The acyl carrier protein from Micromonospora poses a problem of mixed chemistry. At this site, helices and loops present leucine, methionine and phenylalanine side chains among acidic residues and an arginine, so a binder has to cover greasy surface without leaving charges buried and unpaired. The binder here is a nanobody (VHH). All structures and binding effects are model predictions, and experiments might show something different.

Target sequence: MPIQESELIDTVKRVLADVTHDDAVLEMDLDTQLREDLGIDSMTSLTFLMALEDAVDGFFVDATTLEAEHFQTIGSIYEYVRTQLSTAKIA

Starting nanobody: QVKLQESGGGLVQPGESLTLSCAVSVRGLPLLMSGWYRQAPGKQREMVASIYMDGKTHYLDSVKGRFTVSRDNTKNTVKLQMNSLKPEDTAIYYCNALFIDGGGIETYWGQGTQVTVSS

In silico complex, binder last:
Amino acid sequence: MPIQESELIDTVKRVLADVTHDDAVLEMDLDTQLREDLGIDSMTSLTFLMALEDAVDGFFVDATTLEAEHFQTIGSIYEYVRTQLSTAKIA
Amino acid sequence: QVKLQESGGGLVQPGESLTLSCAVSVRGLPLLMSGWYRQAPGKQREMVASIYMDGKTHYLDSVKGRFTVSRDNTKNTVKLQMNSLKPEDTAIYYCNALFIDGGGIETYWGQGTQVTVSS
């Protein structure tokens, strides 16, 4: 059973708010840019991915699928997570 | 400037063990995440084990309990201990290093080392 889109978006935003220590993230739209709008650096990006693996059951980062465009916006990282969940070999 | 060198592959019997090692040559950049992937003939490359810079690990279900990934940050070396090897583990094993910076994702791969478990 796939996770609902709104639940996944909320989870991604909650994790991002936690790692940035900025609850304003919860109210931002999906076009918000991770680097230019939120100032996310390499360490925070890695911490964010690790926290997403903990928060989203069945999700893990795969070096063969992760690309730079996935890190552009809140929306693009959400799409990466969603795509990884839909291609999991559990089903 | 980033070079990965695998070693430790070979031909073994079922039930035997191998230790793969990957030397990561990086100047000025910390290794953020690395891991081991494998590719059998006619199949796609699949994640076997990954390790983050804080030591958190993730494993392919079919190798859990048999394989252990570890990292020595002082030597920039990533190892894969493979126990109880099966013919199904036969593949070319690649290590990778992933760096994430404000400008994007940089992923590097080694040349691969062959692991053959006789059937």

Numbering runs sequentially along each chain and follows no antibody scheme. Each trial mutates the template, meaning the best nanobody so far, and is judged against it.

## Trial 1: Y52W+M53I

In CDR2, Tyr52 rests against target Met50 and hydrogen-bonds to Glu53, while Met53 covers target Met43 and Leu46. Y52W+M53I is predicted to leave the nanobody an about equally good binder, and the template stays. Trp52 keeps the hydrogen bond and also reaches target Leu46 and Val61, but Ile53 only grazes Leu46. The larger ring may make up for what the shorter side chain gives away.

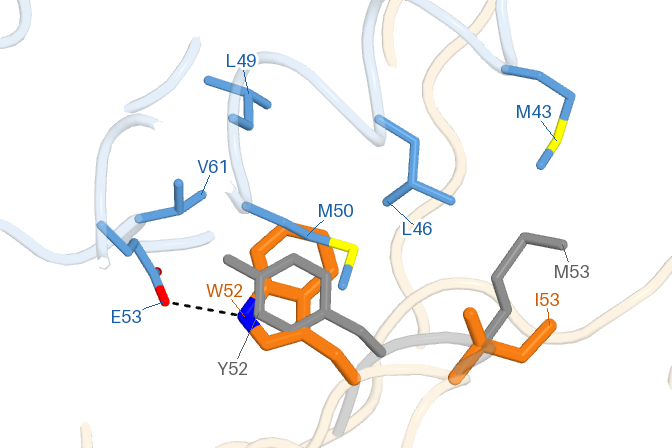
Y52W+M53I near target Met43, Leu46, Met50, Glu53 and Val61, with old side chains gray, new ones orange and target residues blue. The close-ups each come from a single predicted structure, whose polar contacts are dashed; the discussion ignores those that don't recur across predictions.

## Trial 2: G103R+I105W

In CDR3, Gly103 brushes target Arg35, and Ile105 sits against target Leu66, Ala68 and Phe71. Predicted binding deteriorates versus the template with G103R+I105W. The variant has no reliable placement on the target, so its contacts are unknown. Repulsion between the arginines and crowding by the tryptophan are both plausible causes.

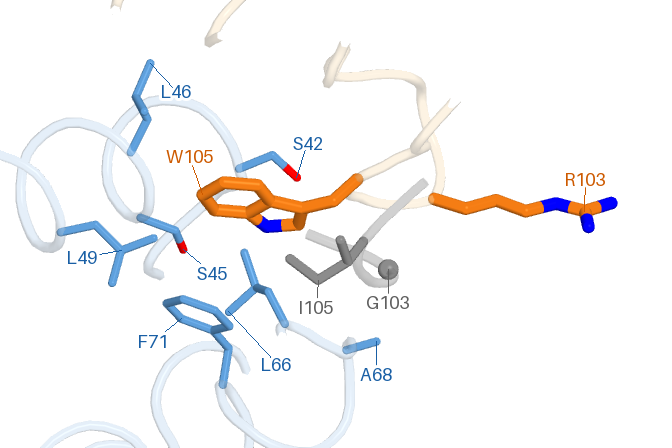
G103R+I105W, with target Leu46, Leu49, Leu66, Ala68 and Phe71.

## Trial 3: H58A+G104L

His58 in CDR2 lies against target Phe60, while Gly104 in CDR3 has no steady partner. With H58A+G104L, the modelled association seems to deteriorate. No dependable pose emerges. Alanine probably uncovers Phe60, though leucine could also restrict a loop shape that glycine allows.

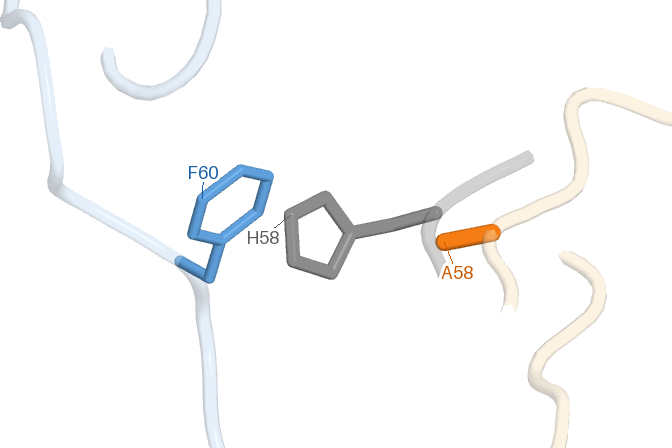
H58A beside target Phe60.

## Trial 4: Y52F+N96D

Y52F removes the hydroxyl from the tyrosine that meets target Met50 and Glu53, and N96D charges a CDR3 residue that skims target Ala63. When the pair is introduced into the template, predicted binding is weakened. The bound arrangement is uncertain. The cost may come from a carboxylate with no partner, from the lost hydrogen bond to Glu53, or from both.

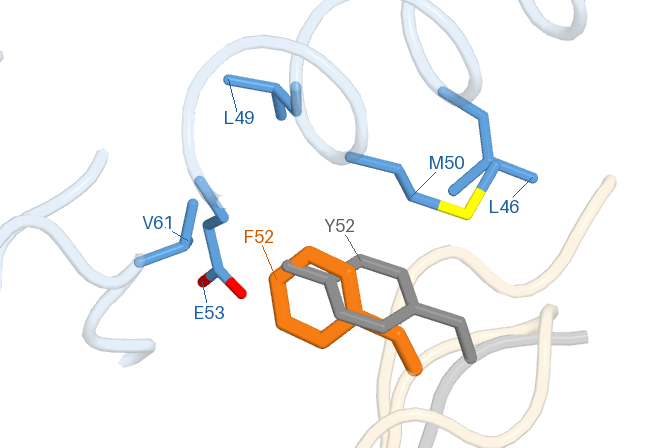
Y52F among target Leu46, Leu49, Met50, Glu53 and Val61.

## Trial 5: L32S+I100K

Leu32 in CDR1 contacts target Leu46, and Ile100 in CDR3 contacts target Phe71. Given L32S+I100K, the variant is expected to fall short of the template in binding. It cannot be placed with confidence. Both mutations put polar groups against greasy surface, where lysine's charge may be especially costly, but their effects are not separated.

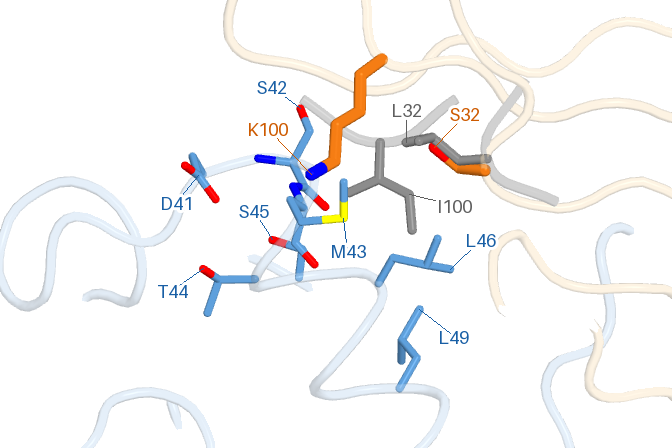
L32S+I100K laid onto the template's pose, near target Ser42, Met43, Ser45, Leu46 and Leu49.

## Trial 6: L32D+G102P

Leu32, against target Leu46, now changes along with Gly102, a CDR3 residue in faint contact with target Arg35, Ile40 and Ser42. Under L32D+G102P, predicted affinity moves upward, and the variant becomes the template. Asp32 still meets Leu46, so that contact does not require leucine, and Pro102 settles onto Ser42. Proline may hold the glycine-rich loop in a useful shape, although either mutation could supply the gain.

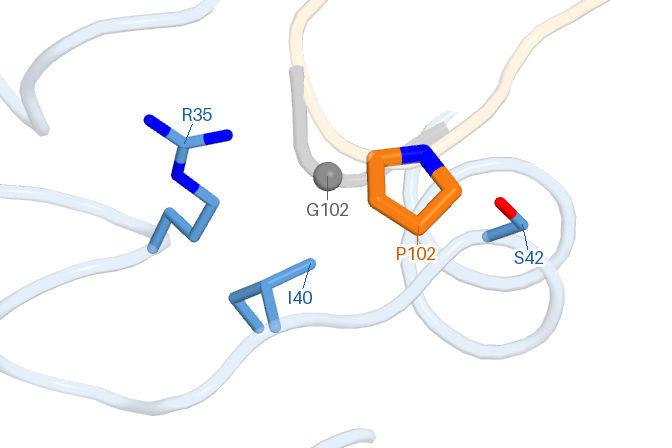
G102P beside target Arg35, Ile40 and Ser42.

## Trial 7: Y52N+L98W

In this template, Tyr52 spans target Leu46, Met50 and Glu53, while Leu98 in CDR3 only just reaches target Val61 and Leu66. Y52N+L98W is predicted to leave the nanobody a far weaker binder. No credible pose is found. Asparagine probably cannot cover the helix as an aromatic ring does, and tryptophan may be too bulky for position 98.

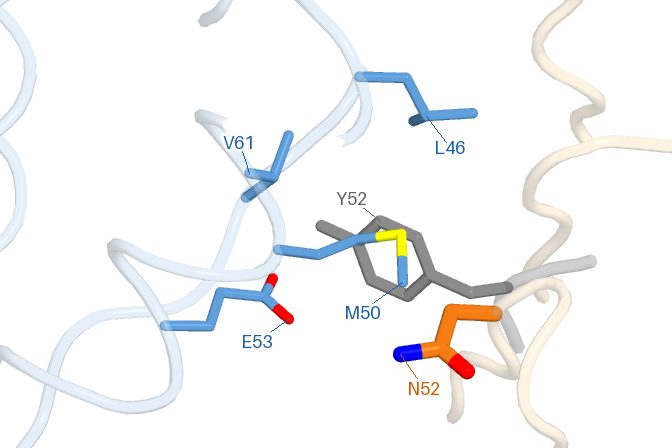
Y52N, with target Leu46, Met50, Glu53 and Val61.

## Trial 8: Y52F+G103D

Binder Tyr52 hydrogen-bonds to target Glu53, and binder Gly103 lies at the edge of target Arg35. Computed binding holds steady with Y52F+G103D, and the template is retained. Phe52 keeps the packing against target Leu46, Met50 and Glu53 without the hydrogen bond, while Asp103 forms a salt bridge with Arg35. Either the hydroxyl matters little, which would point to N96D in trial 4, or the salt bridge offsets its loss.

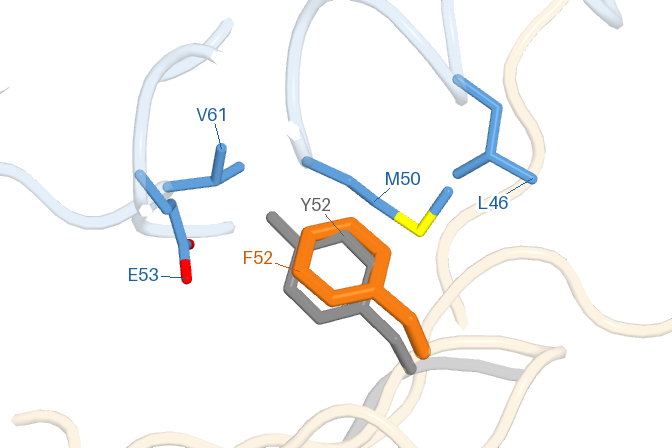
Y52F against target Leu46, Met50, Glu53 and Val61.

## Trial 9: G104P+I105P

In CDR3, Gly104 grazes target Ala68 and Ile105 rests on target Leu66. With G104P+I105P, the modelled association seems to deteriorate. Yet Pro104 meets Ala68, and Pro105 spreads over target Leu66, Glu67, Ala68 and Phe71. Binder Tyr37 gains a hydrogen bond to target Asp62 and binder Asp101 reaches target Ser42, while binder Trp109 leaves target Ala63. The contacts do not explain the decline; adjacent prolines may strain the loop.

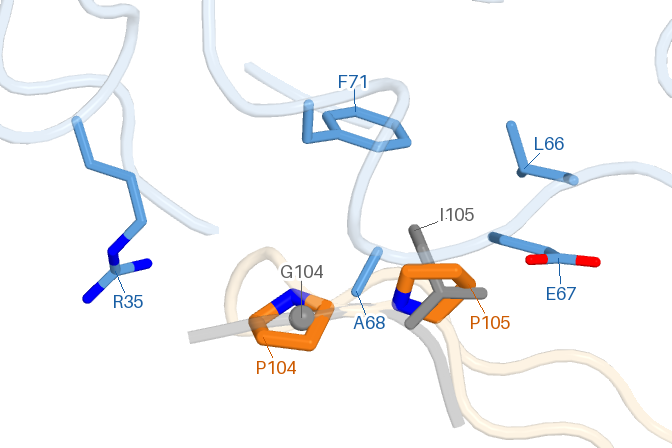
G104P+I105P near target Leu66, Glu67, Ala68 and Phe71.

## Trial 10: K56Y+G104T

Lys56 in CDR2 forms salt bridges with target Glu53 and Asp54 and hydrogen-bonds to the Met50 backbone. Binder Gly104 skims target Ala68. When K56Y+G104T is introduced, predicted binding is improved, and both mutations enter the template.

Tyr56 lies across target Met50 and Glu53 and hydrogen-bonds to target Asp54, while Thr104 remains marginal. Binder Tyr52 now reaches target Leu49, and binder Asp101 rests on target Ser42 and hydrogen-bonds to its backbone. A ring covering the helix may be worth more than salt bridges that compete with water, though threonine could also help by reshaping CDR3.

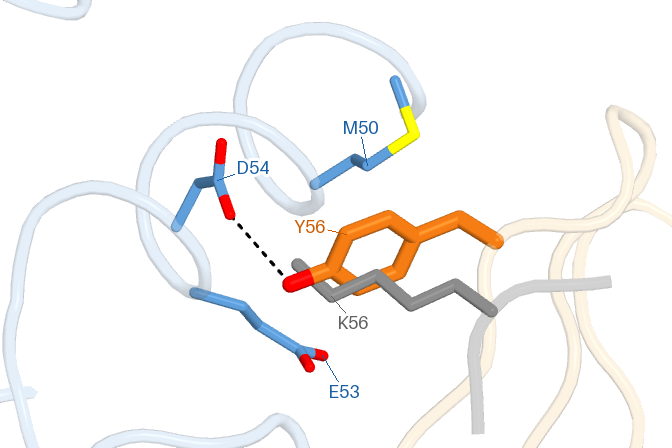
K56Y beside target Met50, Glu53 and Asp54.

## Trial 11: I100L+T107G

In CDR3, Ile100 bridges target Leu49 and Phe71, and Thr107 lightly touches target Ala63. Given I100L+T107G, the variant is expected to bind less well than the template. Leu100 keeps Leu49 but trades Phe71 for target Leu46, while binder Ile105 picks up Phe71. Gly107 has no steady contact. Isoleucine's branching may fit better here, or glycine may loosen the base of the loop.

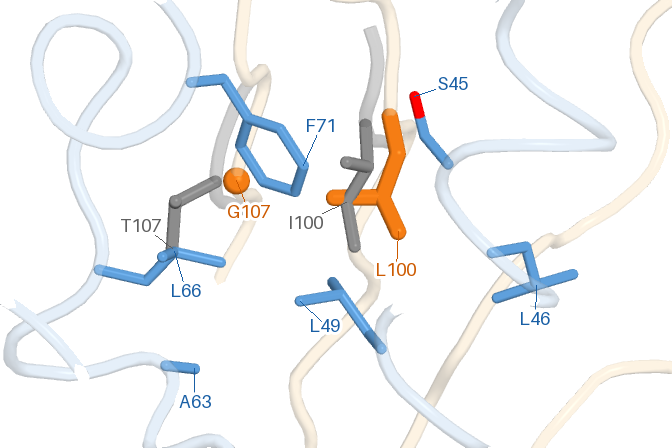
I100L+T107G, with target Leu46, Leu49, Ala63 and Phe71.

## Trial 12: M33L+D54R

Met33 in CDR1 contacts target Val61, and the binder's own Asp54, in CDR2, contacts target Met50. Under M33L+D54R, predicted affinity does not move appreciably, so the template stands. Leu33 preserves the Val61 contact, whereas Arg54 leaves Met50 and only brushes target Met43 and Thr47. Leucine seems an adequate hydrophobic substitute, and arginine finds no salt bridge despite the acidic target.

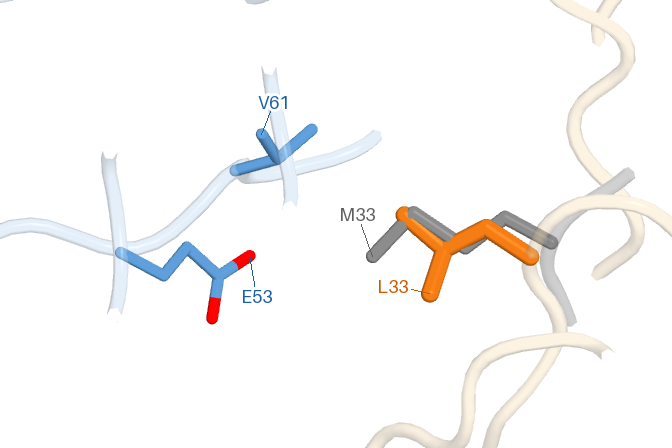
M33L near target Glu53 and Val61.

## Trial 13: D54T+Y56F

Binder Asp54 and Tyr56 both lean on target Met50, and the tyrosine also meets target Glu53 and hydrogen-bonds to target Asp54. D54T+Y56F leaves an about equally good predicted binder and is not carried forward. Thr54 and Phe56 retain the packing, but the hydrogen bond disappears. This suggests that the ring at position 56 matters more than its hydroxyl.

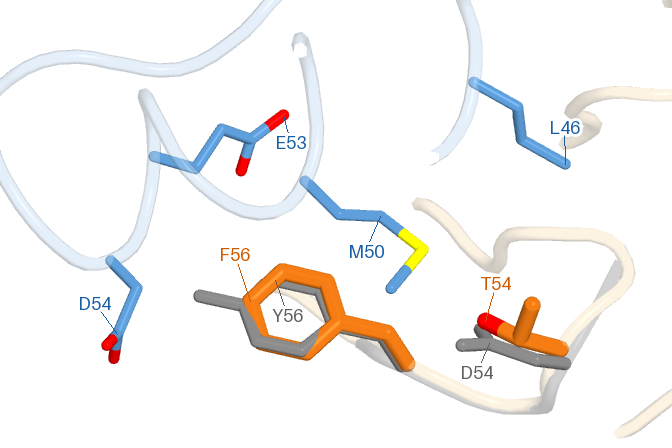
D54T+Y56F beside target Leu46, Met50, Glu53 and Asp54.

## Trial 14: Y56N+T107I

Binder Tyr56 covers target Met50 and Glu53 and bonds to target Asp54, while binder Thr107 grazes target Ala63. Computed binding deteriorates versus the template with Y56N+T107I. Ile107 sits more fully on Ala63, but Asn56 keeps only Met50. The contacts that binder Tyr52 and Asp101 gained in trial 10 also vanish. The ring may therefore help seat the wider interface, though a cost from isoleucine cannot be excluded.

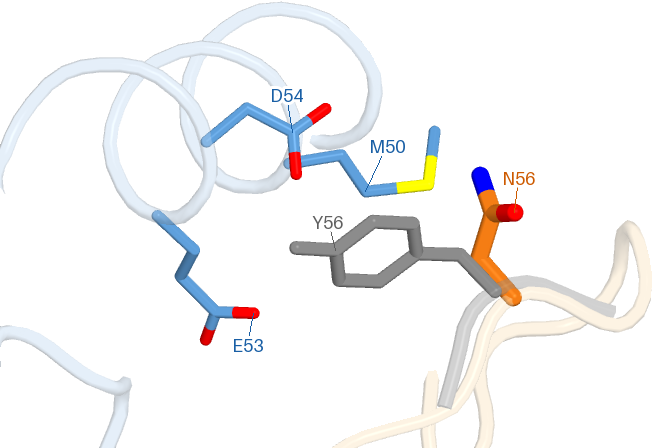
Y56N beside target Met50, Glu53 and Asp54.

## Trial 15: D54N+D101N

Two binder carboxylates become amides: Asp54, against target Met50, and Asp101, which rests on target Ser42 and bonds to its backbone. With D54N+D101N, the modelled association seems to hold, and the template is unchanged. Both asparagines make only faint contact with those partners. Binder Ile100 loses target Phe71, and binder Pro102 loses target Ile40 and Phe71. The thinner contacts do not account for the level result.

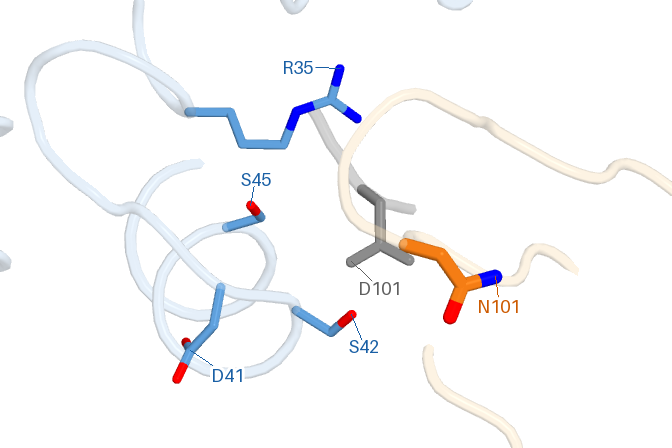
D101N among target Arg35, Asp41, Ser42 and Ser45.

## Trial 16: D32G+I100S

Binder Asp32 touches target Leu46, and binder Ile100 touches target Leu49 and Phe71. When D32G+I100S is introduced into the template, predicted binding is greatly weakened. No trustworthy pose remains. Small, polar serine probably leaves the hydrophobic patch uncovered, in keeping with the other declines involving position 100, but glycine also removes the side chain facing Leu46.

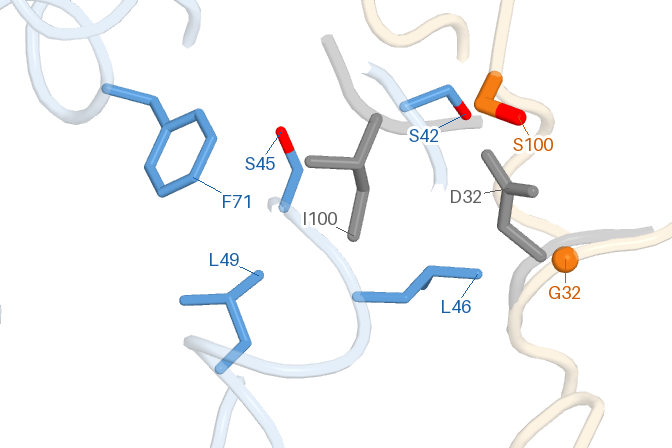
D32G+I100S laid onto the template's pose, near target Leu46, Leu49 and Phe71.

## Trial 17: M33L+T107N

Binder Met33 lies against target Val61, and binder Thr107 just reaches target Ala63. Given M33L+T107N, the variant is expected to surpass the template in binding, and it takes the template's place. Leu33 maintains the Val61 contact, and Asn107 hydrogen-bonds to the Ala63 backbone. That bond is a plausible source of the gain, since M33L belonged to a neutral pair in trial 12, although D54R could have masked a benefit there.

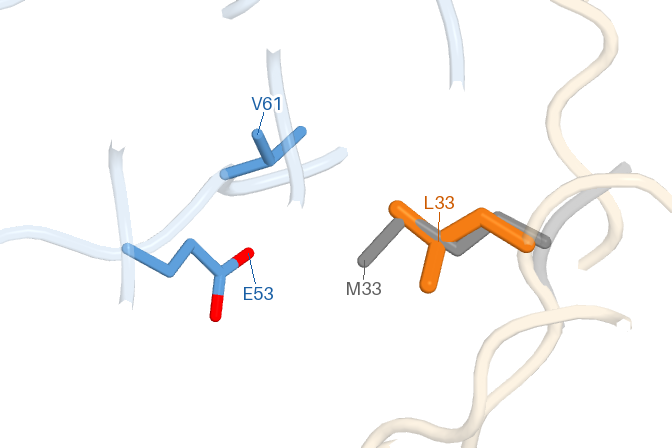
M33L, with target Glu53 and Val61.

## The resulting design

The best design comes from trial 17 and carries L32D+M33L+K56Y+G102P+G104T+T107N. It is predicted to bind far better than the starting nanobody, with moderate confidence in the modelled interface.

Final sequence: QVKLQESGGGLVQPGESLTLSCAVSVRGLPLDLSGWYRQAPGKQREMVASIYMDGYTHYLDSVKGRFTVSRDNTKNTVKLQMNSLKPEDTAIYYCNALFIDPGTIENYWGQGTQVTVSS

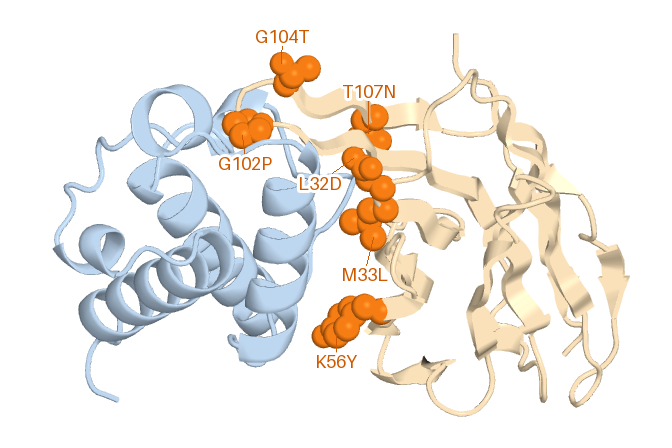
The final complex, with the target pale blue, the binder pale orange and side chains that differ from the start as orange spheres.

## What this target wants

The predictions favor aromatic rings at binder positions 52 and 56, which together cover target Leu46, Leu49, Met50 and Glu53. Tyrosine suits both, phenylalanine appears tolerated at either, and tryptophan at 52. Around them, binder Met53 covers target Met43 and Leu46, Asp32 meets target Leu46, leucine or methionine at 33 meets target Val61, and Met47 and His58 contact target Phe60.

In CDR3, they favor isoleucine at 100 against target Leu49 and Phe71, and proline at 102, which ends up against target Leu34, Arg35, Ile40 and Phe71. Hydrogen bonds to the target backbone accompany this packing: binder Gly103 to Phe71, Asp101 to Ser42, and Asn107 and framework Tyr37 to Ala63. Binder Asp101 also pairs with target Arg35 in the final model, although neutralizing it was tolerated earlier. Binder position 54 accepts varied polar side chains.

Because every mutation is tested in a pair, individual preferences remain inferences. With that limit, the predictions argue against asparagine in place of either ring, any of the tested replacements for Ile100, alanine at 58, aspartate at 96, tryptophan at 98 or 105, and consecutive prolines at 104 and 105. They favor well-fitted hydrophobic cover bordered by hydrogen bonds over simply adding contacts or salt bridges.